Replacements in a minibinder against a MEKHLA domain-containing protein

The target is a bacterial MEKHLA domain-containing protein.

Target sequence: MEPWLQPLAVQQARRICASFQQWTGRSLLPHPAEDDLGLAQQLFHWSQPVLSHGCETDPVLNYGNHAALTLWELSWPELVQLPSRLTAEPMAQEERARLLAAAARQGYANNYSGVRISRSGRRFRIENAWIWTVLDETGNPIGQAATFNQWQFL

Starting minibinder: MVKLNKKRKEALKGLSPKVVKAVKQAIQYLKNFFGLDDEELKEIKLIFEEKDGKEYLIIKAKIDGYLIIQKFEIINDKLKQIEYKIIKQ

Here is the predicted structure of the unmutated complex.
Amino acid sequence: MEPWLQPLAVQQARRICASFQQWTGRSLLPHPAEDDLGLAQQLFHWSQPVLSHGCETDPVLNYGNHAALTLWELSWPELVQLPSRLTAEPMAQEERARLLAAAARQGYANNYSGVRISRSGRRFRIENAWIWTVLDETGNPIGQAATFNQWQFL
Amino acid sequence: MVKLNKKRKEALKGLSPKVVKAVKQAIQYLKNFFGLDDEELKEIKLIFEEKDGKEYLIIKAKIDGYLIIQKFEIINDKLKQIEYKIIKQ
Repeated sequence: MEPWLQPLAVQQARRICASFQQWTGRSLLPHPAEDDLGLAQQLFHWSQPVLSHGCETDPVLNYGNHAALTLWELSWPELVQLPSRLTAEPMAQEERARLLAAAARQGYANNYSGVRISRSGRRFRIENAWIWTVLDETGNPIGQAATFNQWQFL
Repeated sequence: MVKLNKKRKEALKGLSPKVVKAVKQAIQYLKNFFGLDDEELKEIKLIFEEKDGKEYLIIKAKIDGYLIIQKFEIINDKLKQIEYKIIKQ
């Protein structure tokens, strides 16, 4: 069975999409399927990278769609064991200021940019990124998700 | 791993080594994510609270005129994040 179709991954795909809608008032996917399995397939195969991690004190990635797996050069088993802190460089101060202002104003960030690091050490700058809190079905925070539509290798 | 200063060590006195490790991880996460400098790290405050039989640890960081507040419930020597706020000061 494909790892992104296992029950926990299907549940996470729903939570990622539902949380995005709740925070932003926008649909993450253009034409989301109503059923959970259909949604999970759409998200996994969507052309925009999507990742999420948990809310433990050293957060570990727990979802990455095909575009994200390809960009970070990770298999699903590798991704779900990887601390998120190993995937990115610290924010530049100007990027930090924009993120803090957006999060304080609206509860999520958009138009974020930053430098990410793939498994082999390739650095790339992501652009036009969204960052939001993943909520469970009762509205409790369980992690953070991100998506972006532009990147440039450095 | 981020090192605890004297004030932060005192706030954690009497807590288990697992909880202390988790706090260091949480501070390291903030450092890595926001790119905190040494002065910003020194300004991080730890607050221990007990309310209604539950134990909480609160991390407050001042960054660029904002206050970042992370609240964790301490459950079985683990920290569960229950609140994350960013407030303009």

All structures and binding changes here are computed by a model that judges predicted interfaces, and none is measured.

Problem. The starting design is the first template, meaning the best design so far. What do Y29R and N32K in its second helix do?

Solution. Predicted affinity decreases sharply, and the template stays. Binder Y29 rests on target P59, while N32 only grazes target R85, P90 and M91. The mutant cannot be placed reliably. Losing a ring that suits proline is a plausible cause, but the replacements are not tested separately.

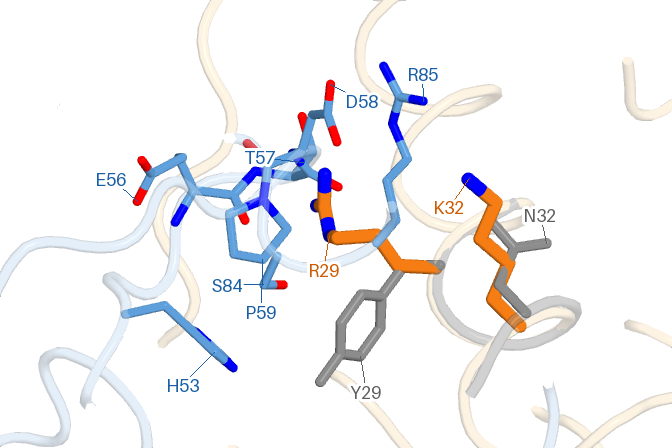
Y29R and N32K overlaid on the template's pose near target P59 and R85, with old side chains gray, new ones orange and target residues blue. Each close-up shows one of several predicted models, with close polar atoms joined by dashes; the text goes by what most predictions agree on, which may be fewer bonds.

Problem. How does the template respond to I63L in strand 2 and Q81M in strand 4?

Solution. Computed binding goes up, and both replacements are kept. L63 lies against target R96 and L100, as isoleucine did. Where Q81 only brushed target C55 and P141, M81 packs against C55, and binder Y29 gains a hydrogen bond to target Q144. Nonpolar methionine probably suits cysteine better, though either replacement could be responsible.

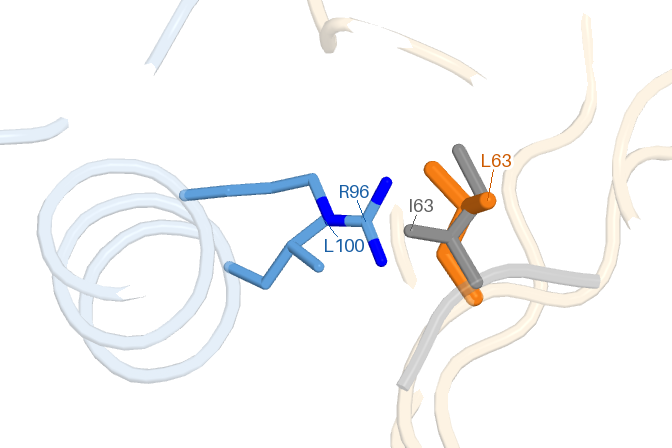
I63L beside target R96 and L100.

Problem. What follows from R8Q in helix 1 and Q25E in helix 2?

Solution. The mutant is predicted to bind more tightly and becomes the template. Position 8 has no lasting target contact either way. E25 keeps glutamine's hydrogen bond to target T57 and its packing on T57 and D58, despite sharing the charge of D58. Binder Y29 gains a hydrogen bond to target H53, but contacts at the replaced positions do not explain the gain.

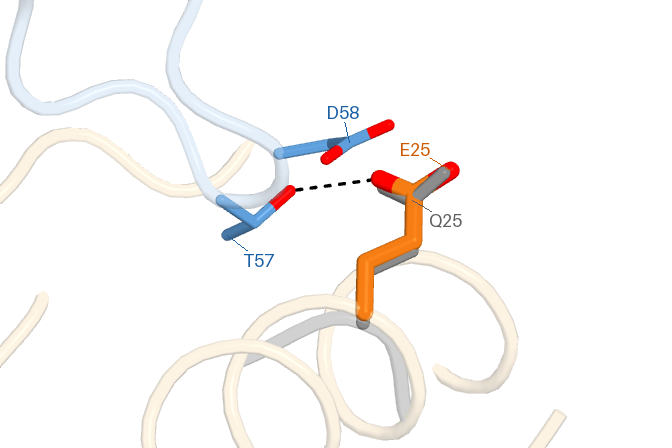
Q25E beside target T57 and D58.

Problem. What is the effect of E40K in helix 3 with D64N in a loop?

Solution. This mutant is far less likely to bind, by the model, and is discarded. In the template, both acids form salt bridges with target R96, and D64 also touches target L100. The mutant has no dependable pose. Reversing one charge and removing the other probably leaves the arginine without its partners.

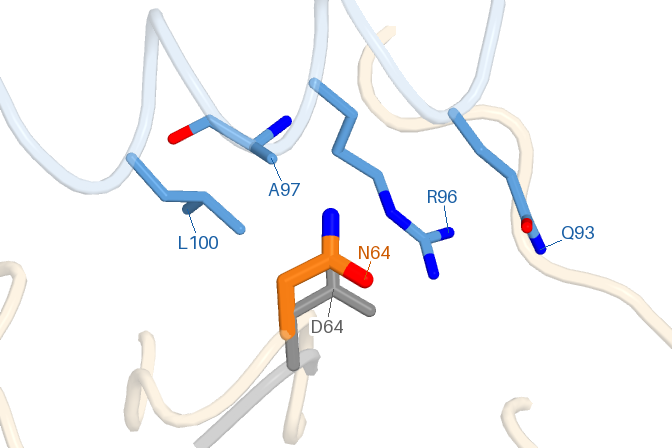
D64N overlaid on the template's pose near target R96 and L100.

Problem. How does the single loop replacement G35M fare?

Solution. It is computed to be strongly unfavorable and is not kept. G35 skims target P90, M91 and R96. Methionine packs against the first two and makes a backbone hydrogen bond to R96, but binder Y29 loses its hydrogen bonds to target H53 and Q144 and its packing on H53. Added bulk here may shift the binder at the expense of more valuable contacts.

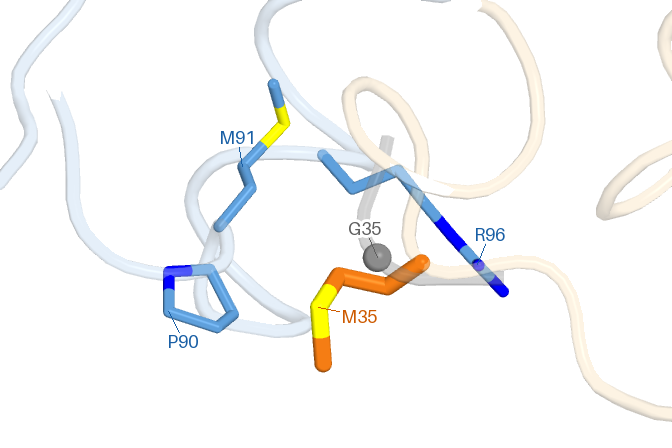
G35M beside target P90, M91 and R96.

Problem. What happens with D64E in a loop and F72Q in strand 3?

Solution. Computed binding goes down steeply, so the template stands. E64 preserves the salt bridge to target R96 and the contact with L100. Q72 loses phenylalanine's light touch on target C55 and T57. Binder G35 gains a backbone hydrogen bond to target R96, while E25 comes off target D58. The lost ring or the longer acid could be to blame.

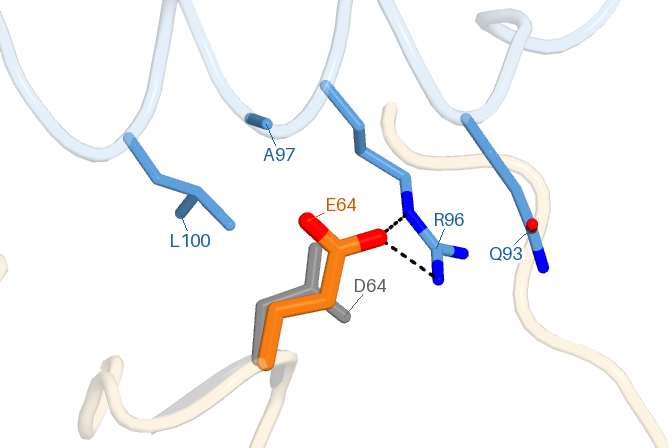
D64E beside target R96 and L100.

Problem. What comes of pairing G35I in a loop with K88L in strand 4?

Solution. The mutant is predicted to bind much more weakly and is dropped. Both original residues are marginal contacts, G35 near target P90, M91 and R96, and K88 near target A104. No convincing complex emerges. Together with G35M, this suggests the loop needs glycine's small size or flexibility, although K88L may contribute.

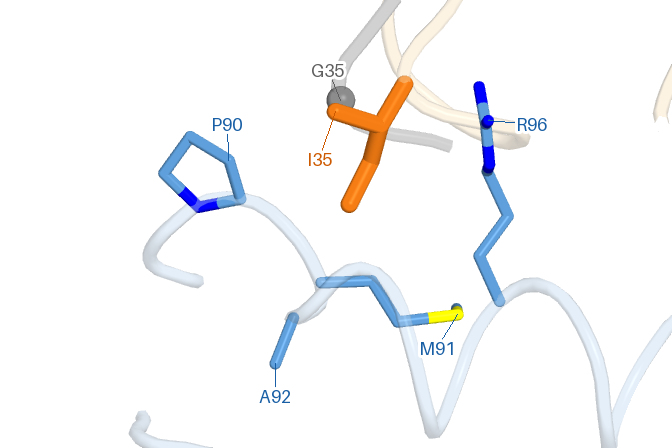
G35I with target P90, M91, A92 and R96.

Problem. How does F72W in strand 3 compare with the template?

Solution. Predicted affinity increases, and W72 joins the template. Phenylalanine hardly reaches target C55 and T57, whereas tryptophan settles against E56 and T57. Its larger ring seems to close a gap beside this target loop.

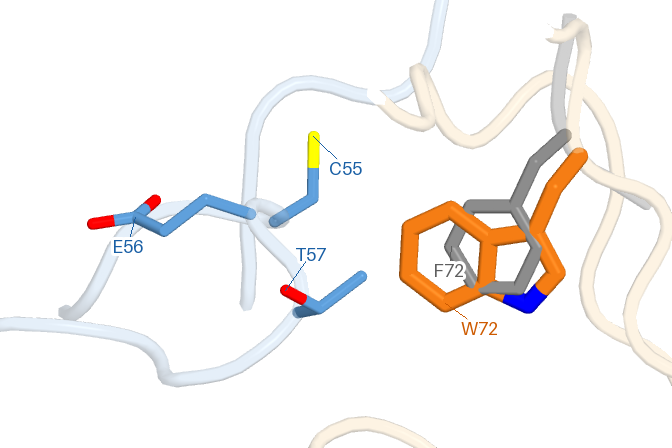
F72W beside target C55, E56 and T57.

Problem. What does I86A in strand 4 do?

Solution. Predicted affinity decreases greatly, so isoleucine stays. I86 covers target L100, A103 and A104, and alanine reaches only the last two. Binder Y29, L63 and M81 also lose their packing on target H53, R96 and C55, respectively. Isoleucine's nonpolar bulk apparently helps seat the whole interface.

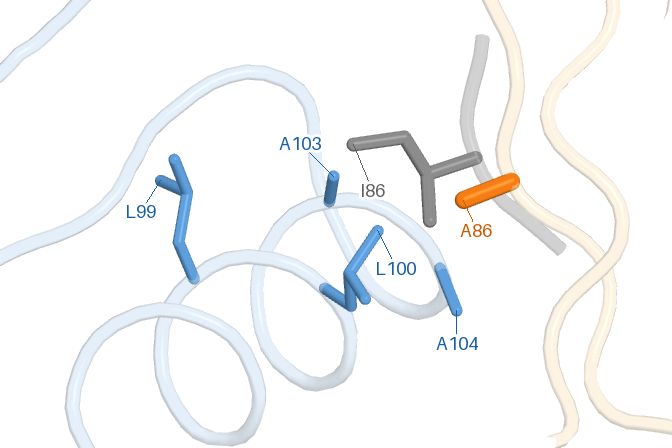
I86A beside target L99, L100, A103 and A104.

Problem. What results from L63E in strand 2 and Y66V in strand 3?

Solution. The pair is computed to be highly unfavorable and is set aside. In the template, L63 meets target R96 and L100, and Y66 lies across target L100, A101 and A104. The model finds no trustworthy placement for the mutant. A charge beside leucine and a shorter side chain at 66 could each spoil this nonpolar patch.

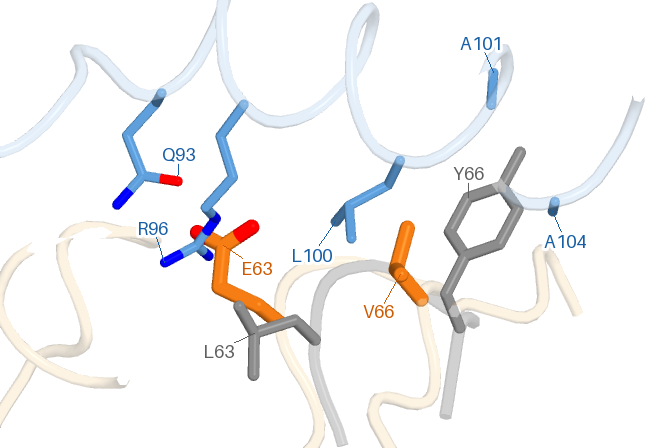
L63E and Y66V overlaid on the template's pose near target R96, L100, A101 and A104.

Problem. Does A22T in helix 2 change the prediction?

Solution. Computed binding is about the same, and the template keeps alanine. Both residues sit against target T57, so the site seems to accept a slightly larger side chain without benefiting from it.

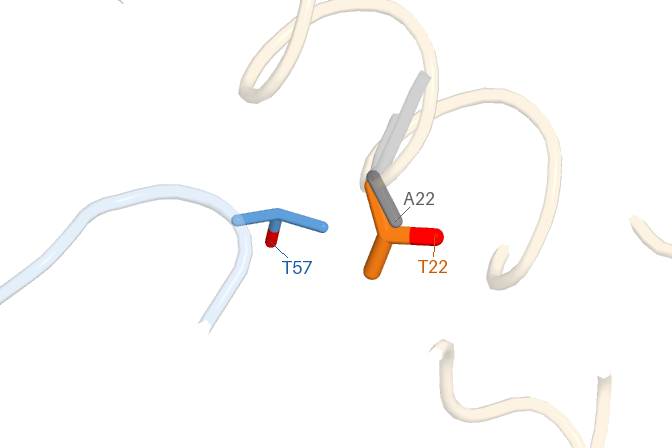
A22T beside target T57.

Problem. How does Y66N in strand 3 fare?

Solution. By the model, the mutant is less likely to bind, and tyrosine is retained. The ring's packing on target L100, A101 and A104 gives way to a different pose, in which N66 hydrogen-bonds to target Q106 and the backbone of R105. These polar contacts apparently cannot make up for a broad ring on the target helix.

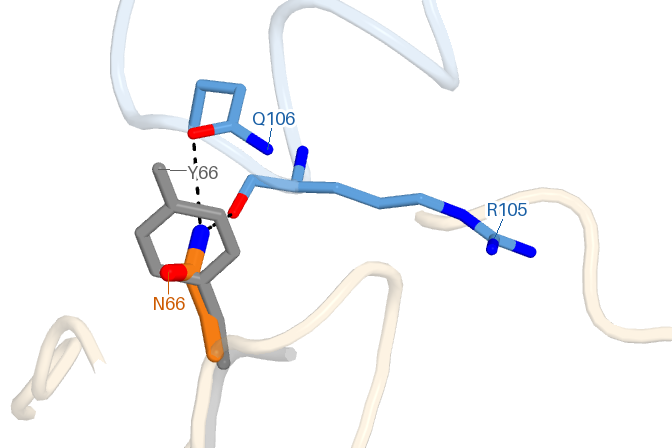
Y66N near target R105 and Q106, with the template overlaid on the mutant's pose.

Problem. What is the effect of F33H in helix 2 with Y84W in strand 4?

Solution. Predicted affinity is essentially unchanged, and neither is adopted. H33 keeps phenylalanine's contact with target M91 but not L99. Position 84 trades a faint contact with target Q144 for one with T133, and binder Y29 loses its hydrogen bond to target H53. These losses may be minor or offset within the pair.

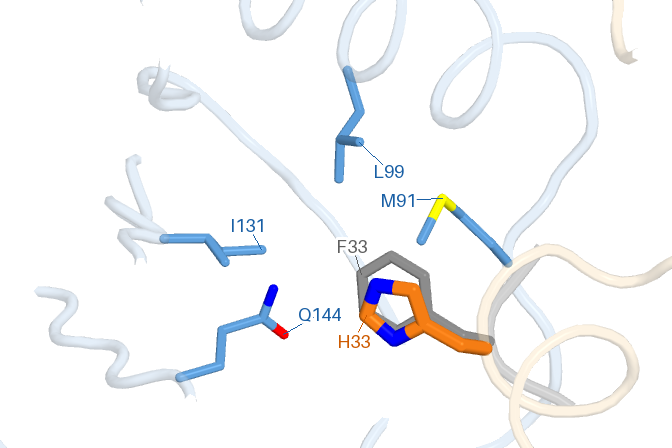
F33H with target M91, L99, I131 and Q144.

Problem. What do E25K and F33E, both in helix 2, do together?

Solution. The mutant is predicted to bind more weakly, leaving the template in place. K25 still touches target T57 but loses the hydrogen bond to it and the contact with D58. E33 only grazes target M91 and Q144, where phenylalanine packed on M91 and L99. Binder A22 also leaves target T57, and Y29 loses its bond to target H53. Glutamate probably suits the nonpolar site poorly, but its share of the loss is unknown.

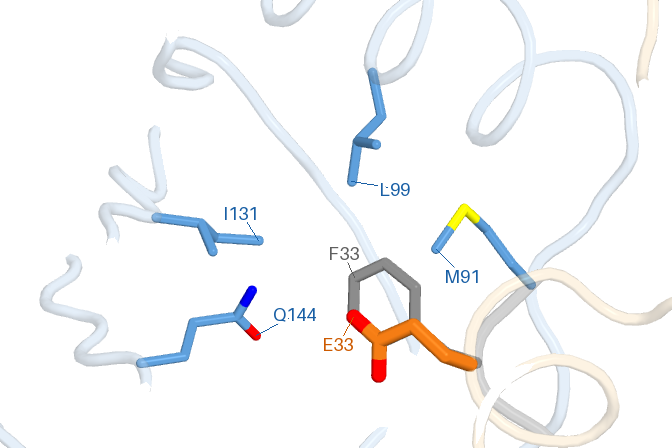
F33E with target M91, L99, I131 and Q144.

Problem. How does the template respond to Y66M in strand 3 and I86W in strand 4?

Solution. Computed binding goes far down, and neither is kept. Between them, Y66 and I86 cover target L100, A101, A103 and A104, and the mutant has no reliable bound arrangement. Tryptophan may crowd this helix, or methionine may be a poor substitute for the flat ring.

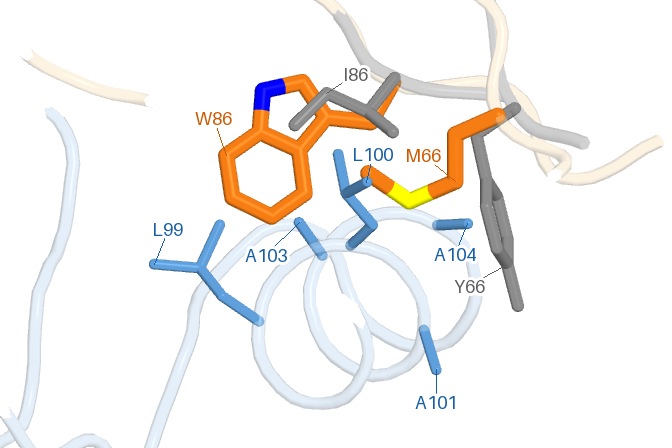
Y66M and I86W overlaid on the template's pose near target L100, A101, A103 and A104.

The best design overall carries R8Q, Q25E, I63L, F72W and Q81M. It is predicted to bind much more tightly than the start, with a confidently modelled interface.

Final sequence: MVKLNKKQKEALKGLSPKVVKAVKEAIQYLKNFFGLDDEELKEIKLIFEEKDGKEYLIIKAKLDGYLIIQKWEIINDKLKMIEYKIIKQ

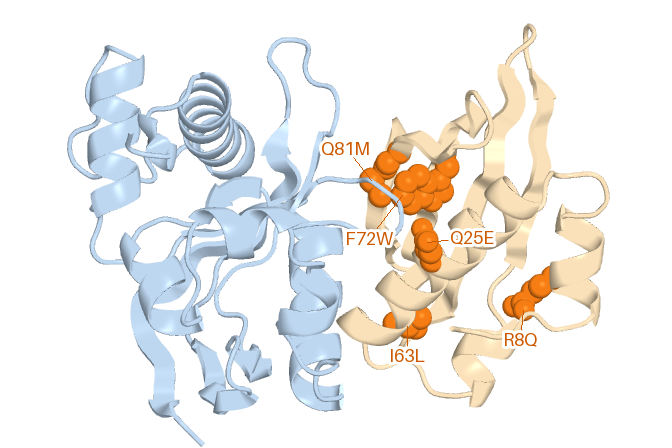
The final complex, with the target pale blue, the binder pale orange and side chains that differ from the start as orange spheres.

The predictions favor a binder that covers the target helix around L100 with nonpolar and aromatic side chains: F34, L63, Y66, I68 and I86, with F33 on neighboring target M91 and L99. They also favor acids at binder positions 40 and 64 to pair with target R96.

Along the target loop from C55 to P59, the favored binder has tryptophan at 72, methionine at 81 and a hydrogen-bonding side chain at 25, with A22, A26 and L79 around target T57. Binder Y29 offers a ring to target H53 and P59 and hydrogen bonds to H53 and Q144.

Single replacements argue against bulk at binder position 35, alanine at 86 and a small polar residue at 66. Paired replacements warn, less conclusively, against charges at 29, 33 or 63, removing the acids at 40 and 64, losing the ring at 72 and enlarging 86. In these predictions, a new local contact is not enough if the established ones are disturbed.